The target is a bacterial protein annotated as a glutathione S-transferase-related transmembrane protein. The site combines a short helix with neighbouring loops and strands.

Target sequence: MADKPRAFNQTFRLTRLFHVPREQLFAAWTNPQALMRWFSPSSDYSTPSAEVDLRVGGRYRIEMKAADGSLYTARGLYREIRPPERLVFTWAWEGSRCGGRGLTEFYDTLVTLEFQTVPGGTELTLLHERFPTAEERDRHRTGWTGCLDRLAQVLGEQA

The starting design is a helical minibinder of 91 residues: DDELDEAEEEMLDEQAEVNPPEAFFEVVTRELAEMVEEAAGEGDEARAEALRKLLAGVQEKRERFASASPEEQRKIFRQAMRDVYVKIFRQ

Computed backbone of the complex, before any changes:
Amino acid sequence: MADKPRAFNQTFRLTRLFHVPREQLFAAWTNPQALMRWFSPSSDYSTPSAEVDLRVGGRYRIEMKAADGSLYTARGLYREIRPPERLVFTWAWEGSRCGGRGLTEFYDTLVTLEFQTVPGGTELTLLHERFPTAEERDRHRTGWTGCLDRLAQVLGEQA
Amino acid sequence: DDELDEAEEEMLDEQAEVNPPEAFFEVVTRELAEMVEEAAGEGDEARAEALRKLLAGVQEKRERFASASPEEQRKIFRQAMRDVYVKIFRQ
């Protein structure tokens, strides 16, 4: 079919239902203590620190630790903050220790979260874009899927 | 070749200040070379050629960077980052 040049800007979208009000889910994404409880790609990781300056232009930094002791640090800037319905921030990995080595190490990608009240709770839509390759996009999709699974588990323990 | 918006220019300025240029040039030239091989292997010769031109330009800037003054090194590095961003991330 189409012979158009391939786009370099790779994107993915995840949609998940959480059984909590939007305000609670939004707080889980913006409160450092909450982030430290859930923000990991699997149960083999911990989150020893999270820093959040929740304002447009403010910075965040989240450090994750694998079971073998390897450290992975994500950081970025908030571009939009509209509680409780929308959050937009840039995303990049610090240094060369991240599994996300490659072009994204030097260029921020963009995460957009939308929180919509629906029957049964809140539907979260996560859009992550500006990846240079499908491989980097797919690695991040896998990692976010694990993070969202953990978030659902943590929120269920609090219920 | 397209104009970048203010937020994109600010991001590039921030990244140029915090990233070591040697790491940038090493990683980017390796990644671009791999992307060239992938595109050629898929039969996408237009993409492969566009990537080869980008890679050659980045390698030329890396060579000039090695012997430039600190002030010129910053300008060369910033321009290399912009070139890659425009071609890879802006489409």
């Amino acid at each position: 079919m189409a012979d158009k040049p391939r786009a370099f800007n790779q994107t993915f979208r995840l949609t998940r239902l959480f059984h909590v009000p939007r305000e609670q889910l939004f707080a889980a994404w913006t409160n450092p203590q909450a982030l430290m409880r859930w923000f990991s790609p699997s149960s083999d990781y911990s989150t020893p620190s999270a820093e959040v300056d929740l304002r447009v232009g403010g910075r965040y930094r989240i450090e994750m630790k694998a079971a073998d002791g390897s450290l992975y640090t994500a950081r970025g800037l908030y571009r939009e903050i509209r509680p409780p319905e929308r959050l937009v921030f840039t995303w990049a990995w610090e240094g060369s220790r991240c599994g996300g080595r490659g072009l994204t190490e030097f260029y921020d990608t963009l995460v957009t979260l939308e929180f919509q009240t629906v029957p049964g709770g809140t539907e979260l839509t996560l859009l992550h874009e500006r990846f240079p390759t499908a491989e980097e996009r797919d690695r991040h999709r896998t990692g976010w899927t694990g993070c969202l699974d953990r978030l659902a588990q943590v929120l269920g323990e609090q219920a | 070749d397209d104009e970048l918006d203010e937020a994109e220019e600010e991001m590039l300025d921030e990244q140029a200040e915090v990233n070591p240029p040697e790491a940038f040039f090493e990683v980017v030239t390796r990644e671009l070379a791999e992307m060239v091989e992938e595109a050629a292997g898929e039969g996408d010769e237009a993409r492969a050629e566009a990537l080869r031109k980008l890679l050659a330009g980045v390698q030329e800037k890396r060579e000039r960077f090695a012997s430039a003054s600190p002030e010129e090194q910053r300008k060369i590095f910033r321009q290399a980052m912009r070139d890659v961003y425009v071609k890879i991330f802006r489409q």

Binder helices 1, 2 and 4 gather around the target's Leu103, Phe106 and Tyr107, while helices 3 and 4 cover its Phe8. Helix 1 also meets a charged patch that includes the target's Arg59, Arg75 and Asp108. Every structure and binding effect described here is a computational prediction, not a measurement. Each variant is compared with the baseline, the best design up to that point.

## Variant 1: E14R

E14R, in helix 1, is predicted to be strongly beneficial. Glu14 forms a salt bridge with target Arg59; the arginine pairs with target Asp108 instead and lies against Leu77. That combination of charge pairing and packing probably outweighs its proximity to target Arg79. This variant becomes the baseline.

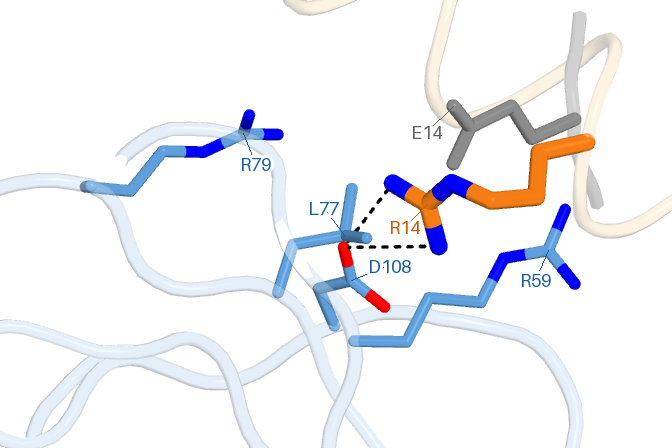
E14R, with the old side chain in gray, the new one in orange, and target Arg59, Leu77, Arg79 and Asp108 in blue. Only one of the repeated predictions is pictured each time, with dashes for its possible hydrogen bonds; the discussion ignores those that don't recur across predictions.

## Variant 2: R14E+Q59E

Together, R14E+Q59E are predicted to be strongly deleterious. Position 14 gives up target Asp108 and Leu77 and returns to Arg59. Binder position 59, in helix 3, has no stable target contact before or after, so undoing the first edit is the likely cause.

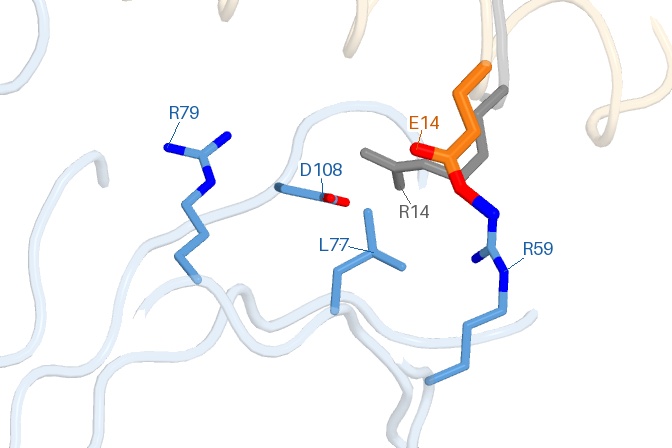
R14E among target Arg59, Leu77, Arg79 and Asp108.

## Variant 3: N19V

The prediction for N19V is neutral. In the loop after helix 1, valine rests on target Phe106 as asparagine does. Changes elsewhere may cancel out: binder Glu8 gains a salt bridge to target Arg130, for example, while binder Gln15 loses its hydrogen bond to Arg75. The baseline keeps Asn19.

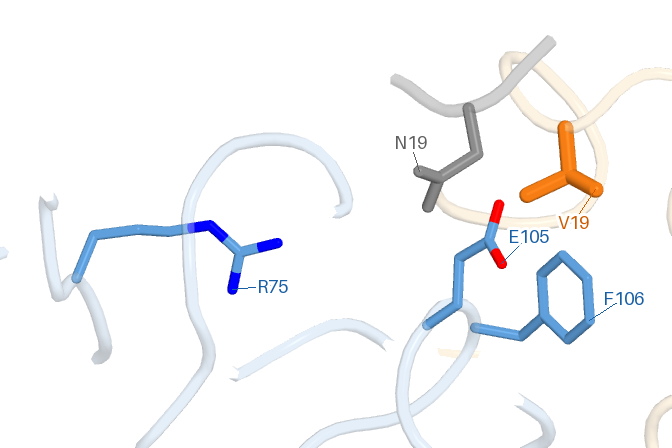
N19V beside target Arg75, Glu105 and Phe106.

## Variant 4: F89I

In helix 4, F89I is predicted to be deleterious. The phenylalanine spans target Leu103, Tyr107 and Pro132, whereas isoleucine loses Leu103. The smaller, branched side chain seems unable to cover this whole hydrophobic surface.

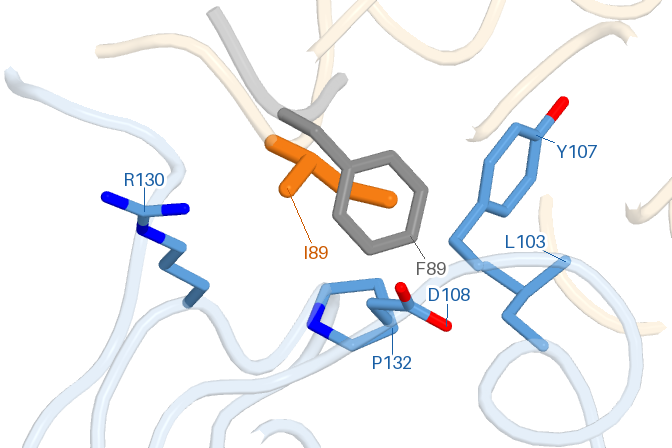
F89I with target Leu103, Tyr107, Asp108, Arg130 and Pro132.

## Variant 5: I88L

I88L, one residue earlier, is predicted to be neutral. Leucine keeps the contact with target Phe8 but drops the one with Pro132, which suggests that the latter is dispensable here. Ile88 stays.

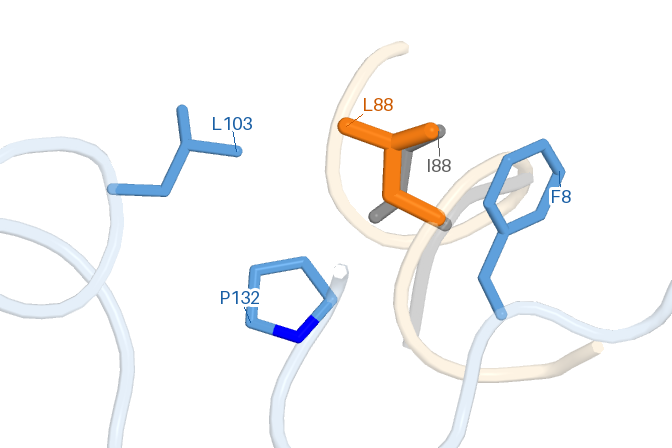
I88L near target Phe8, Leu103 and Pro132.

## Variant 6: Y85F+F89K

A strongly deleterious effect is predicted for Y85F+F89K. In the baseline, both helix 4 rings touch target Tyr107. The variant cannot be placed reliably on the target, so its contacts are unknown. Putting a lysine against a hydrophobic surface is plausibly costly, but its effect cannot be separated from the loss of the tyrosine hydroxyl.

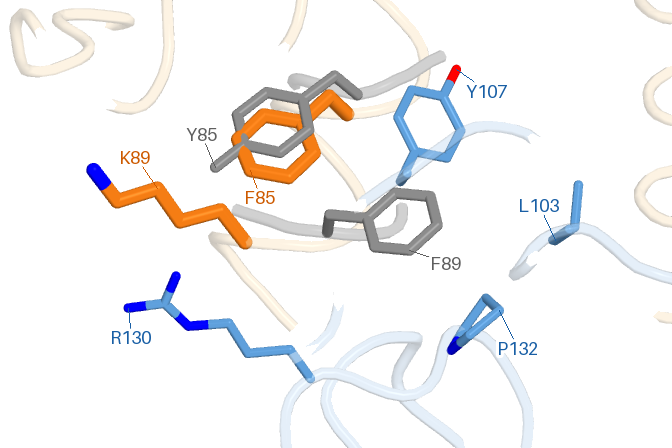
Y85F+F89K with target Leu103, Tyr107, Arg130 and Pro132.

## Variant 7: R14L

R14L is predicted to be strongly deleterious. Leucine only grazes target Arg59, retaining neither the salt bridge to Asp108 nor the packing against Leu77. Since glutamate also fares poorly, position 14 appears to need arginine's reach and positive charge; simply removing the acid is not enough.

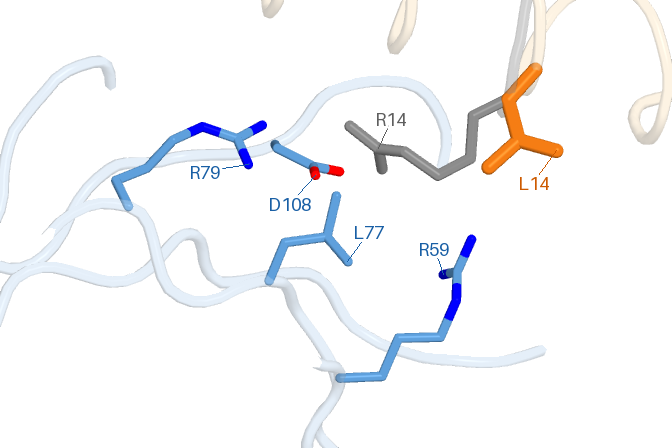
R14L among target Arg59, Leu77, Arg79 and Asp108.

## Variant 8: K87E

For K87E, in helix 4, the prediction is strongly deleterious. Lys87 makes only a glancing contact with target Phe8, yet the variant has no dependable binding arrangement. The contacts do not explain this, though the charge reversal might disturb the binder's own electrostatics.

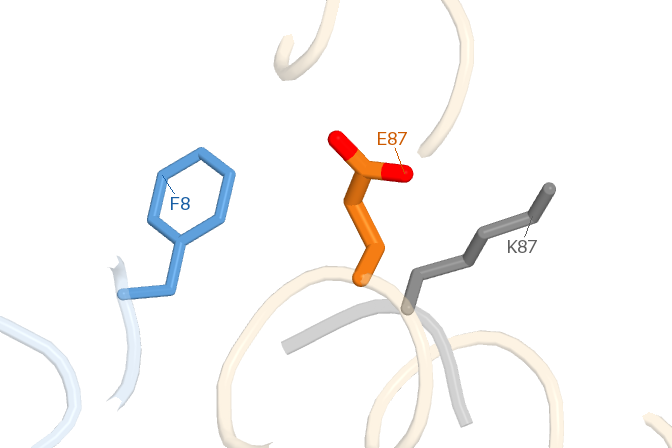
K87E beside target Phe8.

## Variant 9: M11F

M11F is predicted to be strongly deleterious. From helix 1, Met11 lies against target Tyr107 and Asp108, and with phenylalanine the modelled complex becomes uncertain. A rigid ring may not fit where a flexible methionine can.

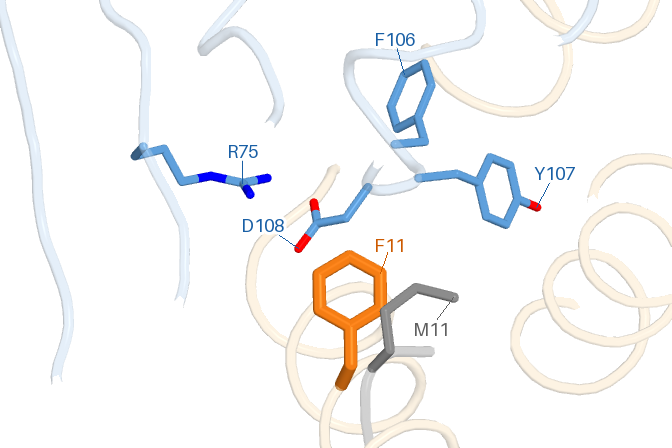
M11F with target Arg75, Phe106, Tyr107 and Asp108.

## Variant 10: Q15N+E31Q

The pair Q15N+E31Q is predicted to be beneficial. In helix 1, the shorter Asn15 preserves the hydrogen bonds to target Arg75 and Asp108 and the contact with Phe106. In helix 2, Gln31 stays on target Leu103, leaves Gly102, and no longer places a negative charge near Glu136. Reduced repulsion or a less flexible side chain at position 15 could each help, but neither edit is tested alone. Both enter the baseline.

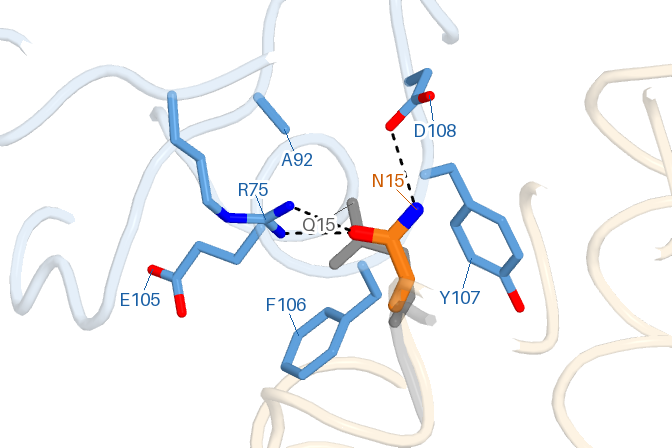
Q15N with target Arg75, Ala92, Glu105, Phe106, Tyr107 and Asp108.

## Variant 11: V18I

V18I, in helix 1, comes out as neutral in the prediction. Valine just brushes target Arg75, and isoleucine packs against it more fully. The added contact brings no evident gain, and Val18 is retained.

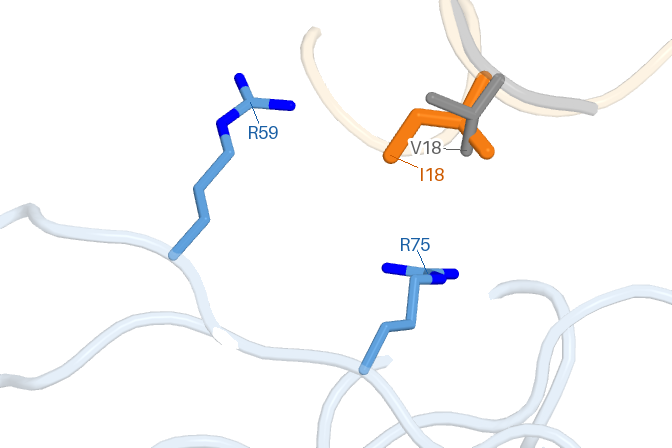
V18I near target Arg59 and Arg75.

## Variant 12: I88W

I88W is predicted to be deleterious. Tryptophan keeps target Phe8 and exchanges Pro132 for Leu103, but the binder shifts, and its Val28 and Gln31 lose Leu103. Because leucine gives up Pro132 without penalty, the likelier problem is the bulky indole displacing helix 2 from its contacts.

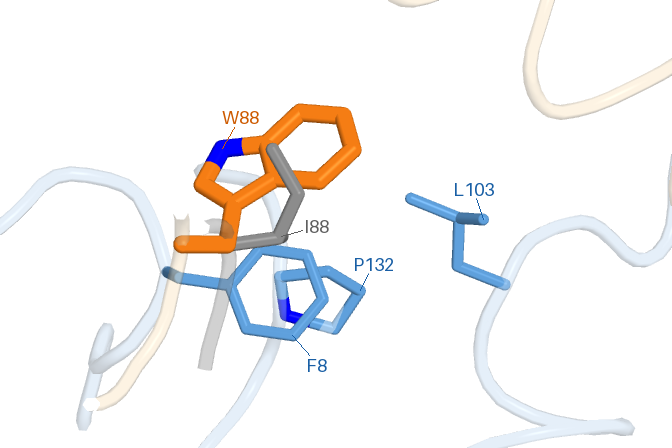
I88W with target Phe8, Leu103 and Pro132.

## Variant 13: N15Y+Q31E

The predicted effect of N15Y+Q31E is deleterious. Tyr15 spreads across target Ala92 and Glu105 through Asp108, keeping a hydrogen bond to Asp108 but losing the one to Arg75. Glu31 brings back the negative charge near target Glu136. Either edit could be responsible, and the broader packing does not compensate.

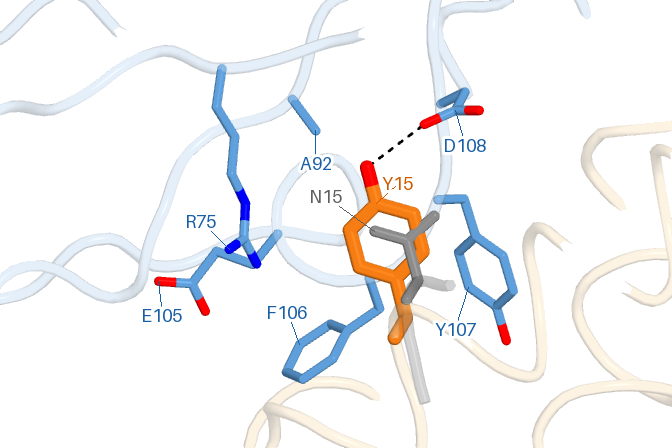
N15Y with target Arg75, Ala92, Glu105, Phe106, Tyr107 and Asp108.

## Variant 14: N19P

N19P is predicted to be deleterious. Proline still touches target Phe106 but lacks the hydrogen bond that Asn19 makes to the Glu105 backbone in this baseline. Valine is tolerated in the earlier baseline, so proline's restriction of the loop may matter as well as the missing bond.

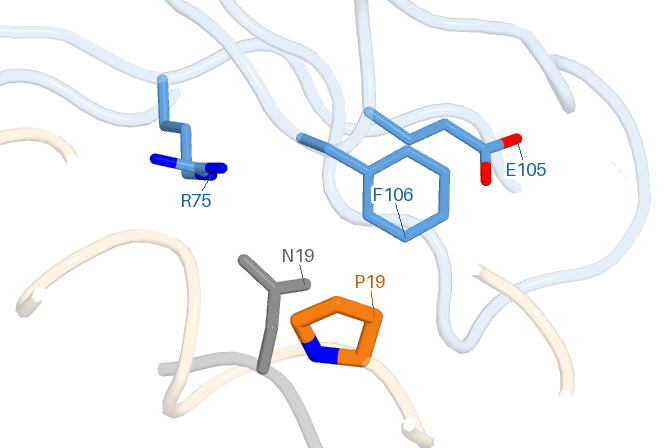
N19P beside target Arg75, Glu105 and Phe106.

## Variant 15: M81A

In helix 4, M81A is predicted to be deleterious. The hydrogen bond from this residue's backbone to target Tyr107 survives, so the interface contacts offer no clear explanation. The methionine side chain may support the binder's own packing.

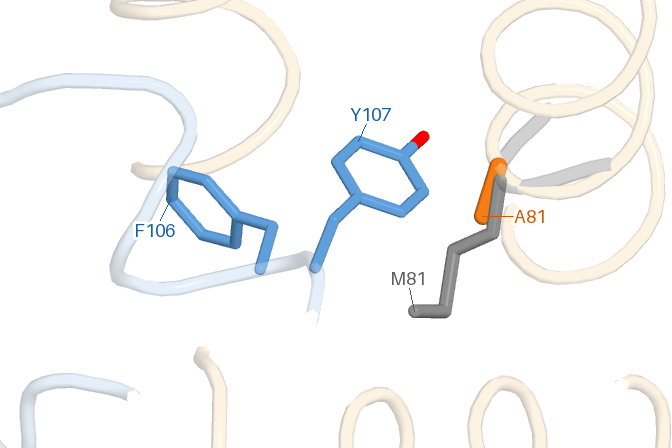
M81A near target Phe106 and Tyr107.

## Variant 16: V84E

V84E is predicted to be strongly deleterious. Val84, in helix 4, sits against target Tyr107, whereas glutamate only skims target Asn31 in a shifted complex. Binder Phe24, Val28 and Arg47 lose target Tyr107, Leu103 and Phe8, respectively. The cost of burying a carboxylate probably drives the rearrangement.

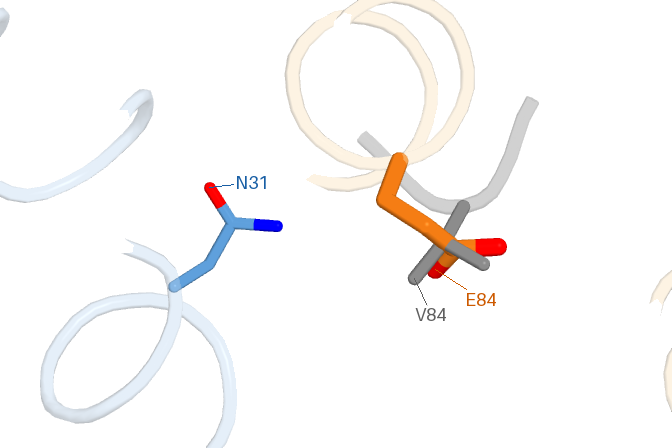
V84E near target Asn31, with the old binder superimposed on the new pose.

## The resulting design

The best design is variant 10, which carries E14R+Q15N+E31Q and is predicted to be a large improvement on the start.

Final sequence: DDELDEAEEEMLDRNAEVNPPEAFFEVVTRQLAEMVEEAAGEGDEARAEALRKLLAGVQEKRERFASASPEEQRKIFRQAMRDVYVKIFRQ

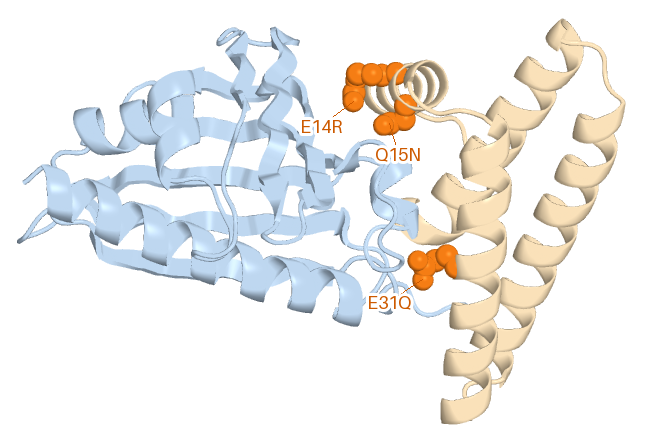
The final complex, with the target in pale blue, the binder in pale orange, and side chains that differ from the start as orange spheres.

## What this target wants from a binder

The predictions favor a close-fitting hydrophobic surface around the target's Leu103, Phe106 and Tyr107, supplied by binder Met11, Leu12, Phe24, Val27, Val28, Val84, Tyr85 and Phe89. Of these, the positions edited alone point to a flexible side chain at 11, a small nonpolar one at 84 and an aromatic ring at 89. Against target Phe8, position 88 suits a medium aliphatic residue, either isoleucine or leucine.

At the polar edge, the clearest predicted gain comes from arginine at binder position 14, which pairs with target Asp108 and lies on Leu77. Asparagine at 15, bridging target Arg75 and Asp108, is favored in combination with an uncharged glutamine at 31.

The predictions argue against glutamate at binder positions 14, 84 and 87, leucine at 14, bulky rings at 11 and 88, and proline at 19. They also favor keeping Met81 and Lys87, even though those side chains make little direct contact with the target.